The binder covers a patch of a NucA/NucB deoxyribonuclease domain-containing protein from Pseudomonadota, made up of a short helix rich in alanine and arginine, the loop that follows it, and a second loop farther along the chain. All structures and binding outcomes described here come from computation, and none has been checked by experiment.

Target sequence: MSKAEDQAKARDEAGTDTCTTGNCPCHGVAVISKSRYPESAQHILDAQAAGQPSILTIDRPNAPLRRAAATGRFPREPGMQPDEYPPAMFLEGGAGASVRNITAGDNMGAGASMGNQLRKYRDGCKATIIVGP

Starting design, a 78-residue minibinder: VKLSPEEEREVVEAIDRARRSGSVTGKVLIALALYDFPSLREKYPPLFRELRRRFRTEEGKAEFLRIRPNEALYREVV

Modelled complex:
Amino acid sequence: MSKAEDQAKARDEAGTDTCTTGNCPCHGVAVISKSRYPESAQHILDAQAAGQPSILTIDRPNAPLRRAAATGRFPREPGMQPDEYPPAMFLEGGAGASVRNITAGDNMGAGASMGNQLRKYRDGCKATIIVGP
Amino acid sequence: VKLSPEEEREVVEAIDRARRSGSVTGKVLIALALYDFPSLREKYPPLFRELRRRFRTEEGKAEFLRIRPNEALYREVV
């Protein structure tokens, strides 16, 4: 099955997955724009190519713990922020995540974009992260 | 690199929330955070040792690896 077909299937499932009970299966898609967020998008591509997963599990309450674990010993640079893939809002993030410094504006913008696209999916839902135009 | 005061407050709040939930996911994440930030261990004196003891058991190792399937990380932390 092609990557495009997998993404289309995930979007269809996410679009119809309106859960009114606590254990309904759910699967979102977040598209990170390469033109708007080139550094974040390139990091996602590089991390996925290196073996990090593209289908992730949302777990927001523990994000601060995972961010601390992923970036606590990572060097800081002025004007930059440590970008993580998988991001800390997902179970698959944290210690062992791919981390690189990118410009603060790119990092914050991409994080806000991803968070907004996934806001309707509760913790425990799956999310496929893809890079788009 | 040290946690900023804001980051520390967020992590402490998350630890407290995870302890109240009792979830295994939370316990694994607490262990990872306390491993990386020794100053936080002093805020929770027995907790890191207790979590490591739990995760050294055969069942505990399976729980840890189910949540974070990384044997090298397990050996480093536990």

Each variant carries one or two swaps in the binder and is compared with the template, the best design up to that point. The first template is the starting design, which cannot be placed on the target with confidence.

Predicted binding affinity following F37N turns out much higher. The binder now settles into a defined position, with Asn37, in a loop, hydrogen bonding to the backbone of target Ala68. An amide can supply a bond that the phenylalanine ring cannot, which plausibly anchors the complex. This variant becomes the template.

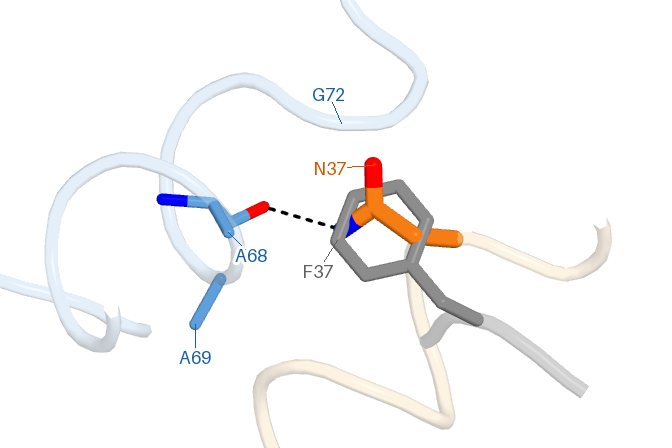
F37N beside target Ala68, Ala69 and Gly72, with the old side chain in gray, the new one in orange and target residues in blue. Here and below, any dashes link polar atoms that lie close in one sampled model; a bond that most other predictions lack is treated as absent in the text.

Binding is evaluated for R17W with N37I, which together are predicted to hurt it severely. In the template, Arg17 in the first helix bonds to the backbone of target Pro61, and Asn37 to that of target Ala68. The variant has no reliable placement and is dropped. Isoleucine cannot make such a bond and tryptophan lacks arginine's flexible reach, so either swap could be responsible.

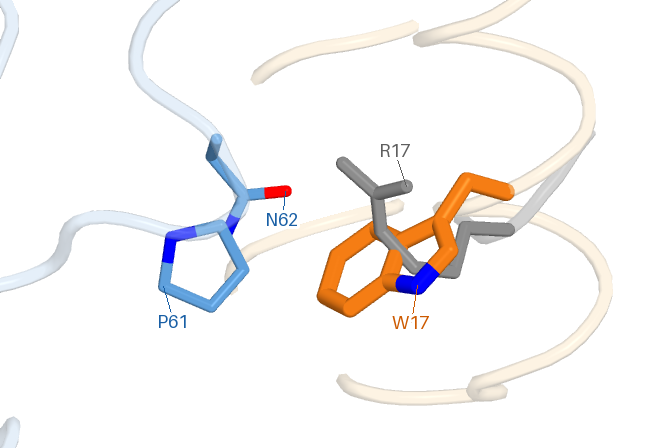
R17W near target Pro61 and Asn62.

With E10D, the binder is expected to perform like the template. Glu10, in the first helix, rests against target Pro64, and the shorter aspartate does the same. The extra length seems unnecessary for this contact, and the template is unchanged.

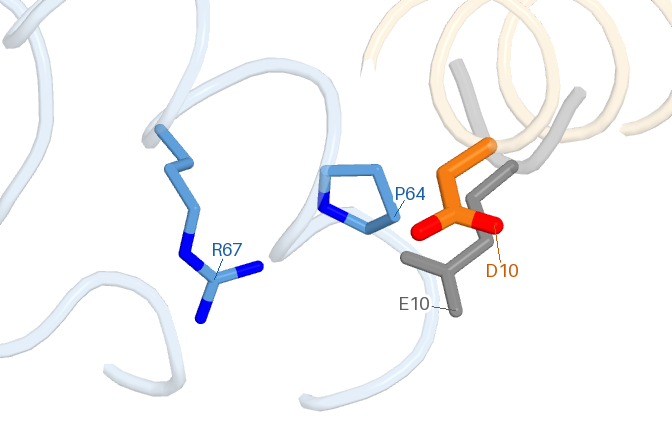
E10D near target Pro64 and Arg67.

After E10Q, the computed affinity for the target is about the same. Glutamine lies against target Pro64 as glutamate does, suggesting that the negative charge contributes little here. Glu10 stays.

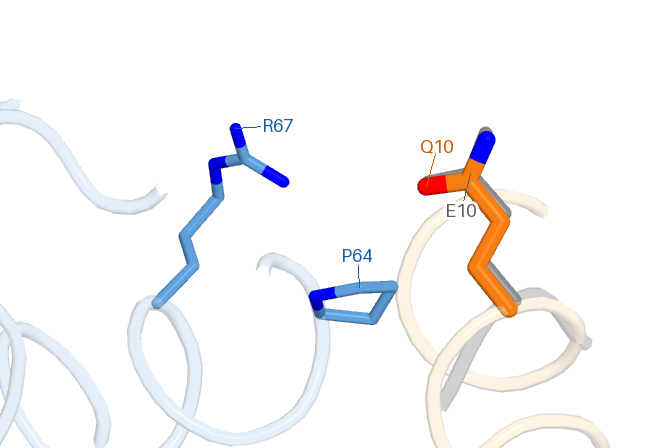
E10Q near target Pro64 and Arg67.

Once S4T and Y35H are made, the binder is predicted to grip the target more tightly than the template does. Position 4, in a loop, makes no lasting contact as serine or threonine. Tyr35, in the second helix, bonds through its backbone to target Arg73, whereas His35 only grazes that residue. Binder Ile15 leaves target Leu65, and binder Arg41 moves away from the like charge of Arg73. Reduced repulsion might help, but the contacts offer no clear explanation and neither swap is isolated. Both enter the template.

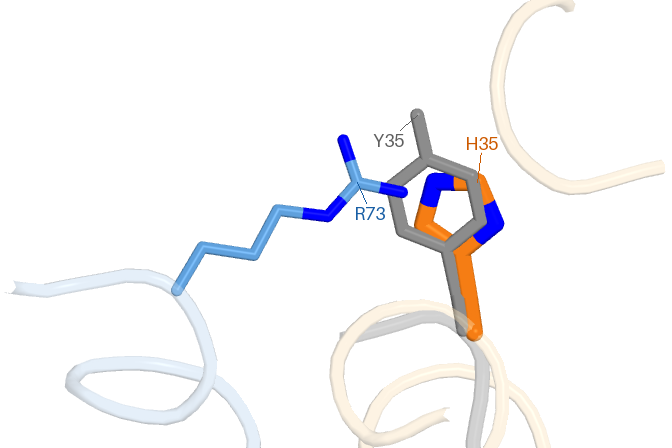
Y35H beside target Arg73.

Modelled affinity following D36P turns out much lower. Asp36, late in the second helix, lies against target Arg73 and forms a salt bridge with it; with proline, the binder's position becomes uncertain. Proline lacks a backbone amide hydrogen and may distort the helix right beside Asn37. The swap is discarded.

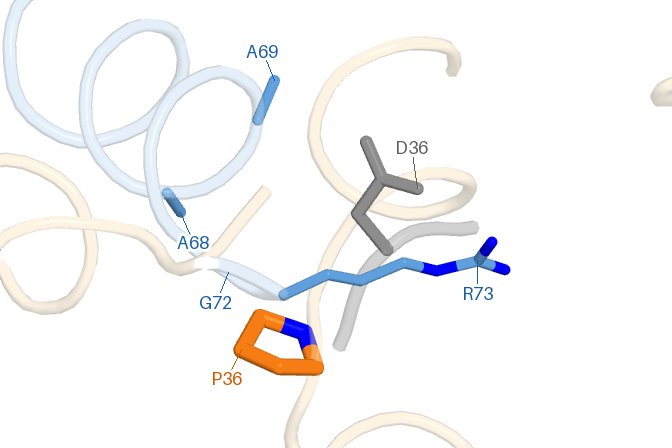
D36P laid onto the earlier design's pose, with target Ala68, Ala69, Gly72 and Arg73.

Binding is evaluated for D36A, which is predicted to help it greatly. The salt bridge to target Arg73 disappears, and Ala36 instead sits against target Ala69. Binder His35 gains a backbone hydrogen bond to Arg73, while binder Arg41 comes near that arginine again. A methyl group facing another alanine probably allows a closer fit than a carboxylate, and it also favors the helix. This result suggests that the proline variant suffers from something other than the lost salt bridge. Ala36 joins the template.

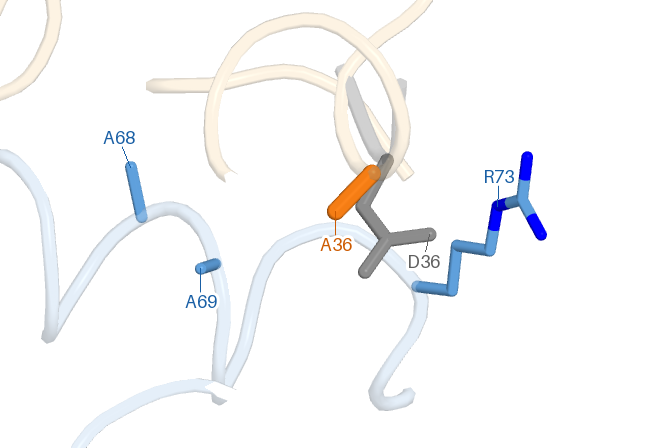
D36A near target Ala68, Ala69 and Arg73.

With E10Y and A36M together, the modelled binder performs like the template. Tyr10 lies against target Pro64, where Glu10 now only brushes Pro64 and Arg67. Met36 keeps the contact with target Ala69 and extends to Arg73, and binder Leu29 adds a contact with target Arg66. The larger side chains are accommodated without net benefit, although opposing effects could cancel. Neither is kept.

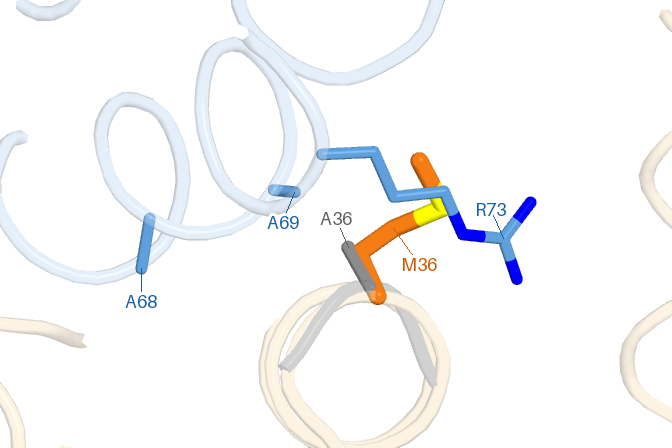
A36M near target Ala68, Ala69 and Arg73.

After R17P and I30R, the predicted affinity is far lower. The template's Arg17 bonds to the backbone of target Pro61, and its Ile30, in the second helix, contacts target Leu65; the variant finds no dependable binding position. Proline could disrupt the first helix, and arginine would put a charge against a nonpolar side chain. Their effects cannot be separated, and both are set aside.

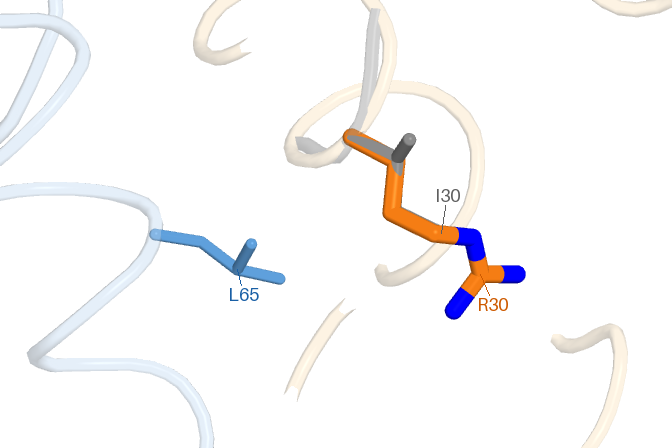
I30R laid onto the earlier design's pose, with target Leu65.

Once V11A is made, the binder is expected to hold the target about as tightly as the template does. Val11, in the first helix, presses against target Ala68, while alanine makes only glancing contact with Pro64, Leu65 and Ala68. Binder Leu3 and Ile15 pick up contacts with Ala68 and Leu65, respectively, which may compensate. The template retains valine.

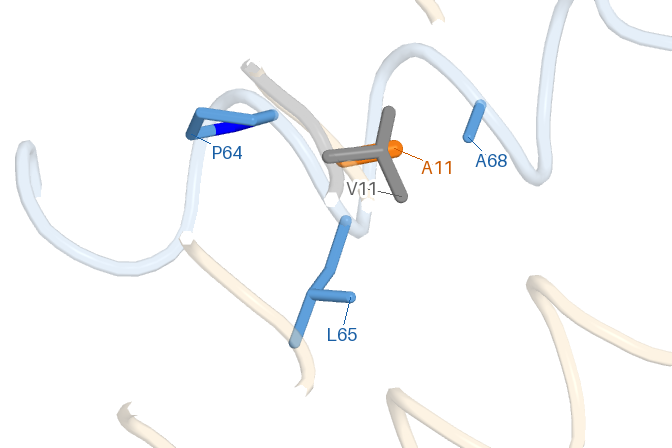
V11A near target Pro64, Leu65 and Ala68.

Computed affinity following R41A turns out much lower. The only notable contact of Arg41, in the third helix, is its approach to target Arg73, so removing the charge might seem helpful. Instead, the complex is no longer confidently modelled. The contacts do not explain this; the arginine may support the binder's own structure. Arg41 stays.

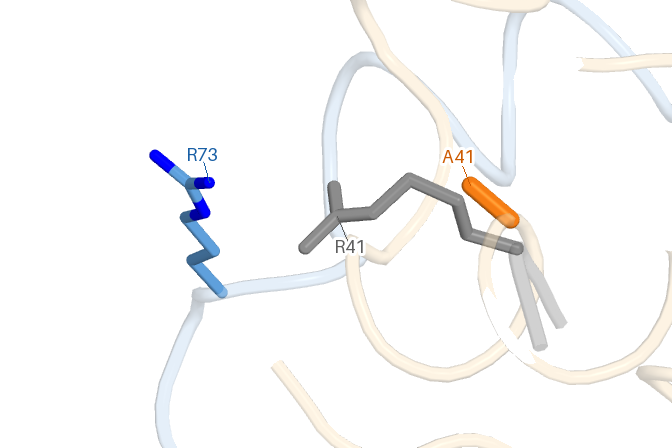
R41A laid onto the earlier design's pose, with target Arg73.

Binding is evaluated for N37T with R41D, a pair predicted to hurt it severely. Threonine may be too short to reproduce the bond from Asn37 to target Ala68. Aspartate could in principle attract target Arg73, which Arg41 should repel, yet no reliable complex emerges. Since losing Arg41 is already damaging by itself, the variant says little about threonine. It is not carried forward.

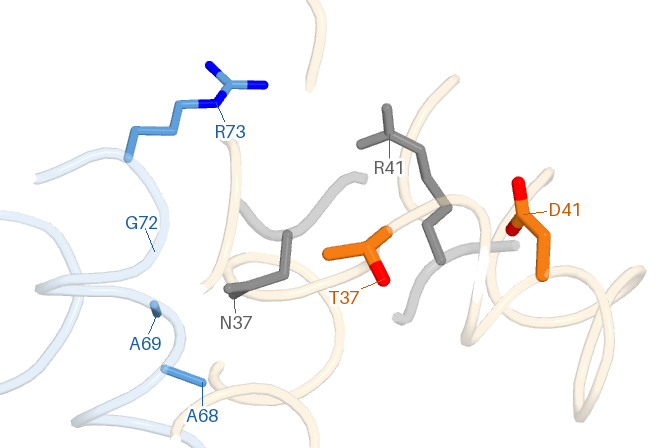
N37T and R41D laid onto the earlier design's pose, with target Ala68, Ala69, Gly72 and Arg73.

With A36E, the binder is predicted to underperform the template. Glutamate preserves the alanine's contact with target Ala69 and adds a salt bridge to Arg73. Both acids tried here form that bridge and both trail alanine, whereas methionine is tolerated alongside E10Y. The cost of partly burying a carboxylate is therefore a likelier cause than size. Ala36 remains.

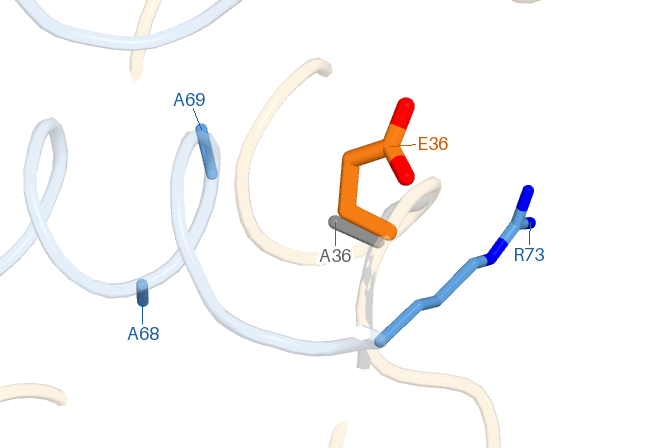
A36E near target Ala68, Ala69 and Arg73.

After L29K, the modelled affinity is far lower. Leu29, in the second helix, contacts target Asn62 and Leu65. Lysine keeps only Asn62 and brings its positive charge close to target Arg66. Binder Ile30 also loses Leu65, His35 loses its backbone bond to target Arg73, and binder Arg68 trades its bond to the backbone of target Leu91 for one to Ala95. Repulsion and lost nonpolar contact seem to shift the wider interface, so leucine is retained.

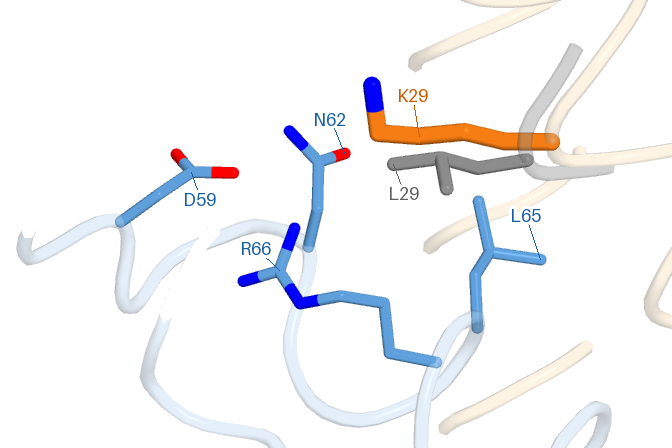
L29K among target Asp59, Asn62, Leu65 and Arg66.

Once N37A and R68T are made, the binder is expected to grip more loosely than the template does. In the template, Asn37 bonds to the backbone of target Ala68, and the binder's loop residue Arg68 to the backbones of target Leu91 and Gly93. Neither shorter replacement keeps a lasting contact. Binder Val11 and Leu73 also part from target Ala68 and Ala95, respectively. The lost hydrogen bonds probably matter, though each swap's share is unknown. The template stands.

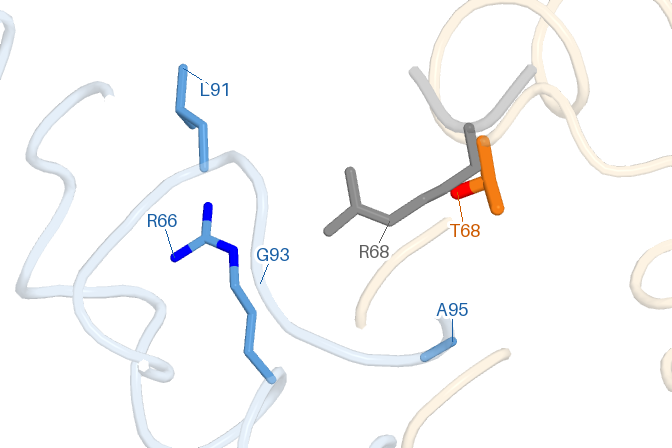
R68T near target Arg66, Leu91, Gly93 and Ala95.

Predicted affinity following E10A and V11E turns out much lower. Ala10 rests on target Pro64, which Glu10 only skims, and Glu11 contacts Pro64 as well as the Ala68 that valine touches. However, binder Glu7 loses its salt bridge to target Arg76, and Ile30 loses target Leu65. Given the tolerance of position 10 so far, a charge against nonpolar surface at position 11 is the likelier cause, but it is not tested alone. Neither swap is adopted.

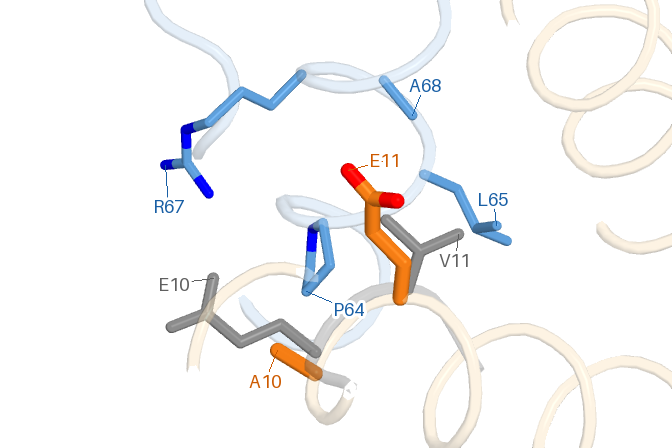
V11E and E10A near target Pro64, Leu65, Arg67 and Ala68.

Binding is evaluated for H35A with P38A, which together are predicted to help it. Ala35 gives up the histidine's side-chain contact with target Arg73 but keeps the backbone hydrogen bond. Position 38, at the start of the third helix, has no persistent target contact before or after. The contacts do not account for the gain, which might reflect a better local backbone shape from either swap. Both are carried forward.

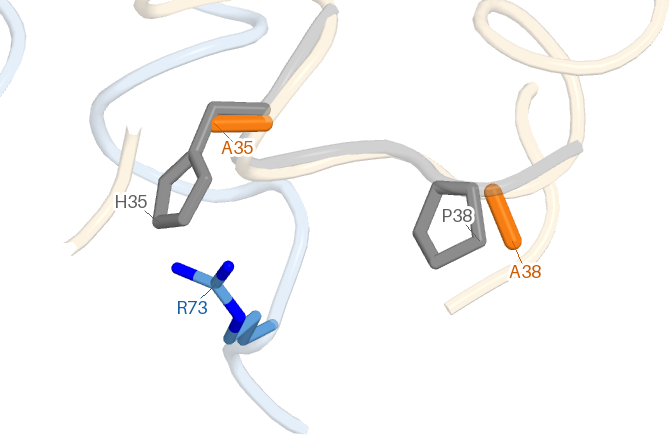
H35A and P38A, shown with target Arg73.

This last variant is the best overall. It differs from the start by S4T, Y35A, D36A, F37N and P38A, and has a confidently modelled interface and far better predicted binding.

Final design: VKLTPEEEREVVEAIDRARRSGSVTGKVLIALALAANASLREKYPPLFRELRRRFRTEEGKAEFLRIRPNEALYREVV

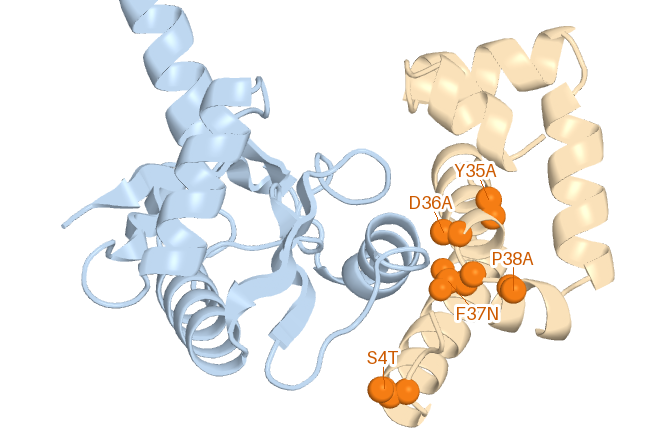
The final complex, with the target in pale blue, the binder in pale orange and side chains that differ from the start as orange spheres.

On this target, the predictions favor a nonpolar center ringed by hydrogen bonds to the target's backbone. Binder Val11, Ala14, Leu29, Ile30 and Ala33 cover target Pro64 and Leu65, Ala36 meets Ala69, and binder Leu32 and Leu73 cover Ala95. Around them, side chains that donate hydrogen bonds are preferred: Asn37 to target Ala68, Arg17 to Pro61, and binder Arg68 to Leu91 and Gly93. Only Asn37 among these three is supported by a single swap. The backbones of binder Val1 and Ala35 bond to target Gly72 and Arg73, and binder Glu7 and Glu76 form salt bridges with target Arg76 and Arg73, respectively, although Val1 and these two acids are never varied.

The predictions also favor alanine at position 36 and keeping Arg41 despite its like-charged neighbor, while position 10 accepts several side chains. They disfavor acids or proline at position 36, lysine at 29 and, less certainly, charge at 11 or 30 and the loss of Arg17.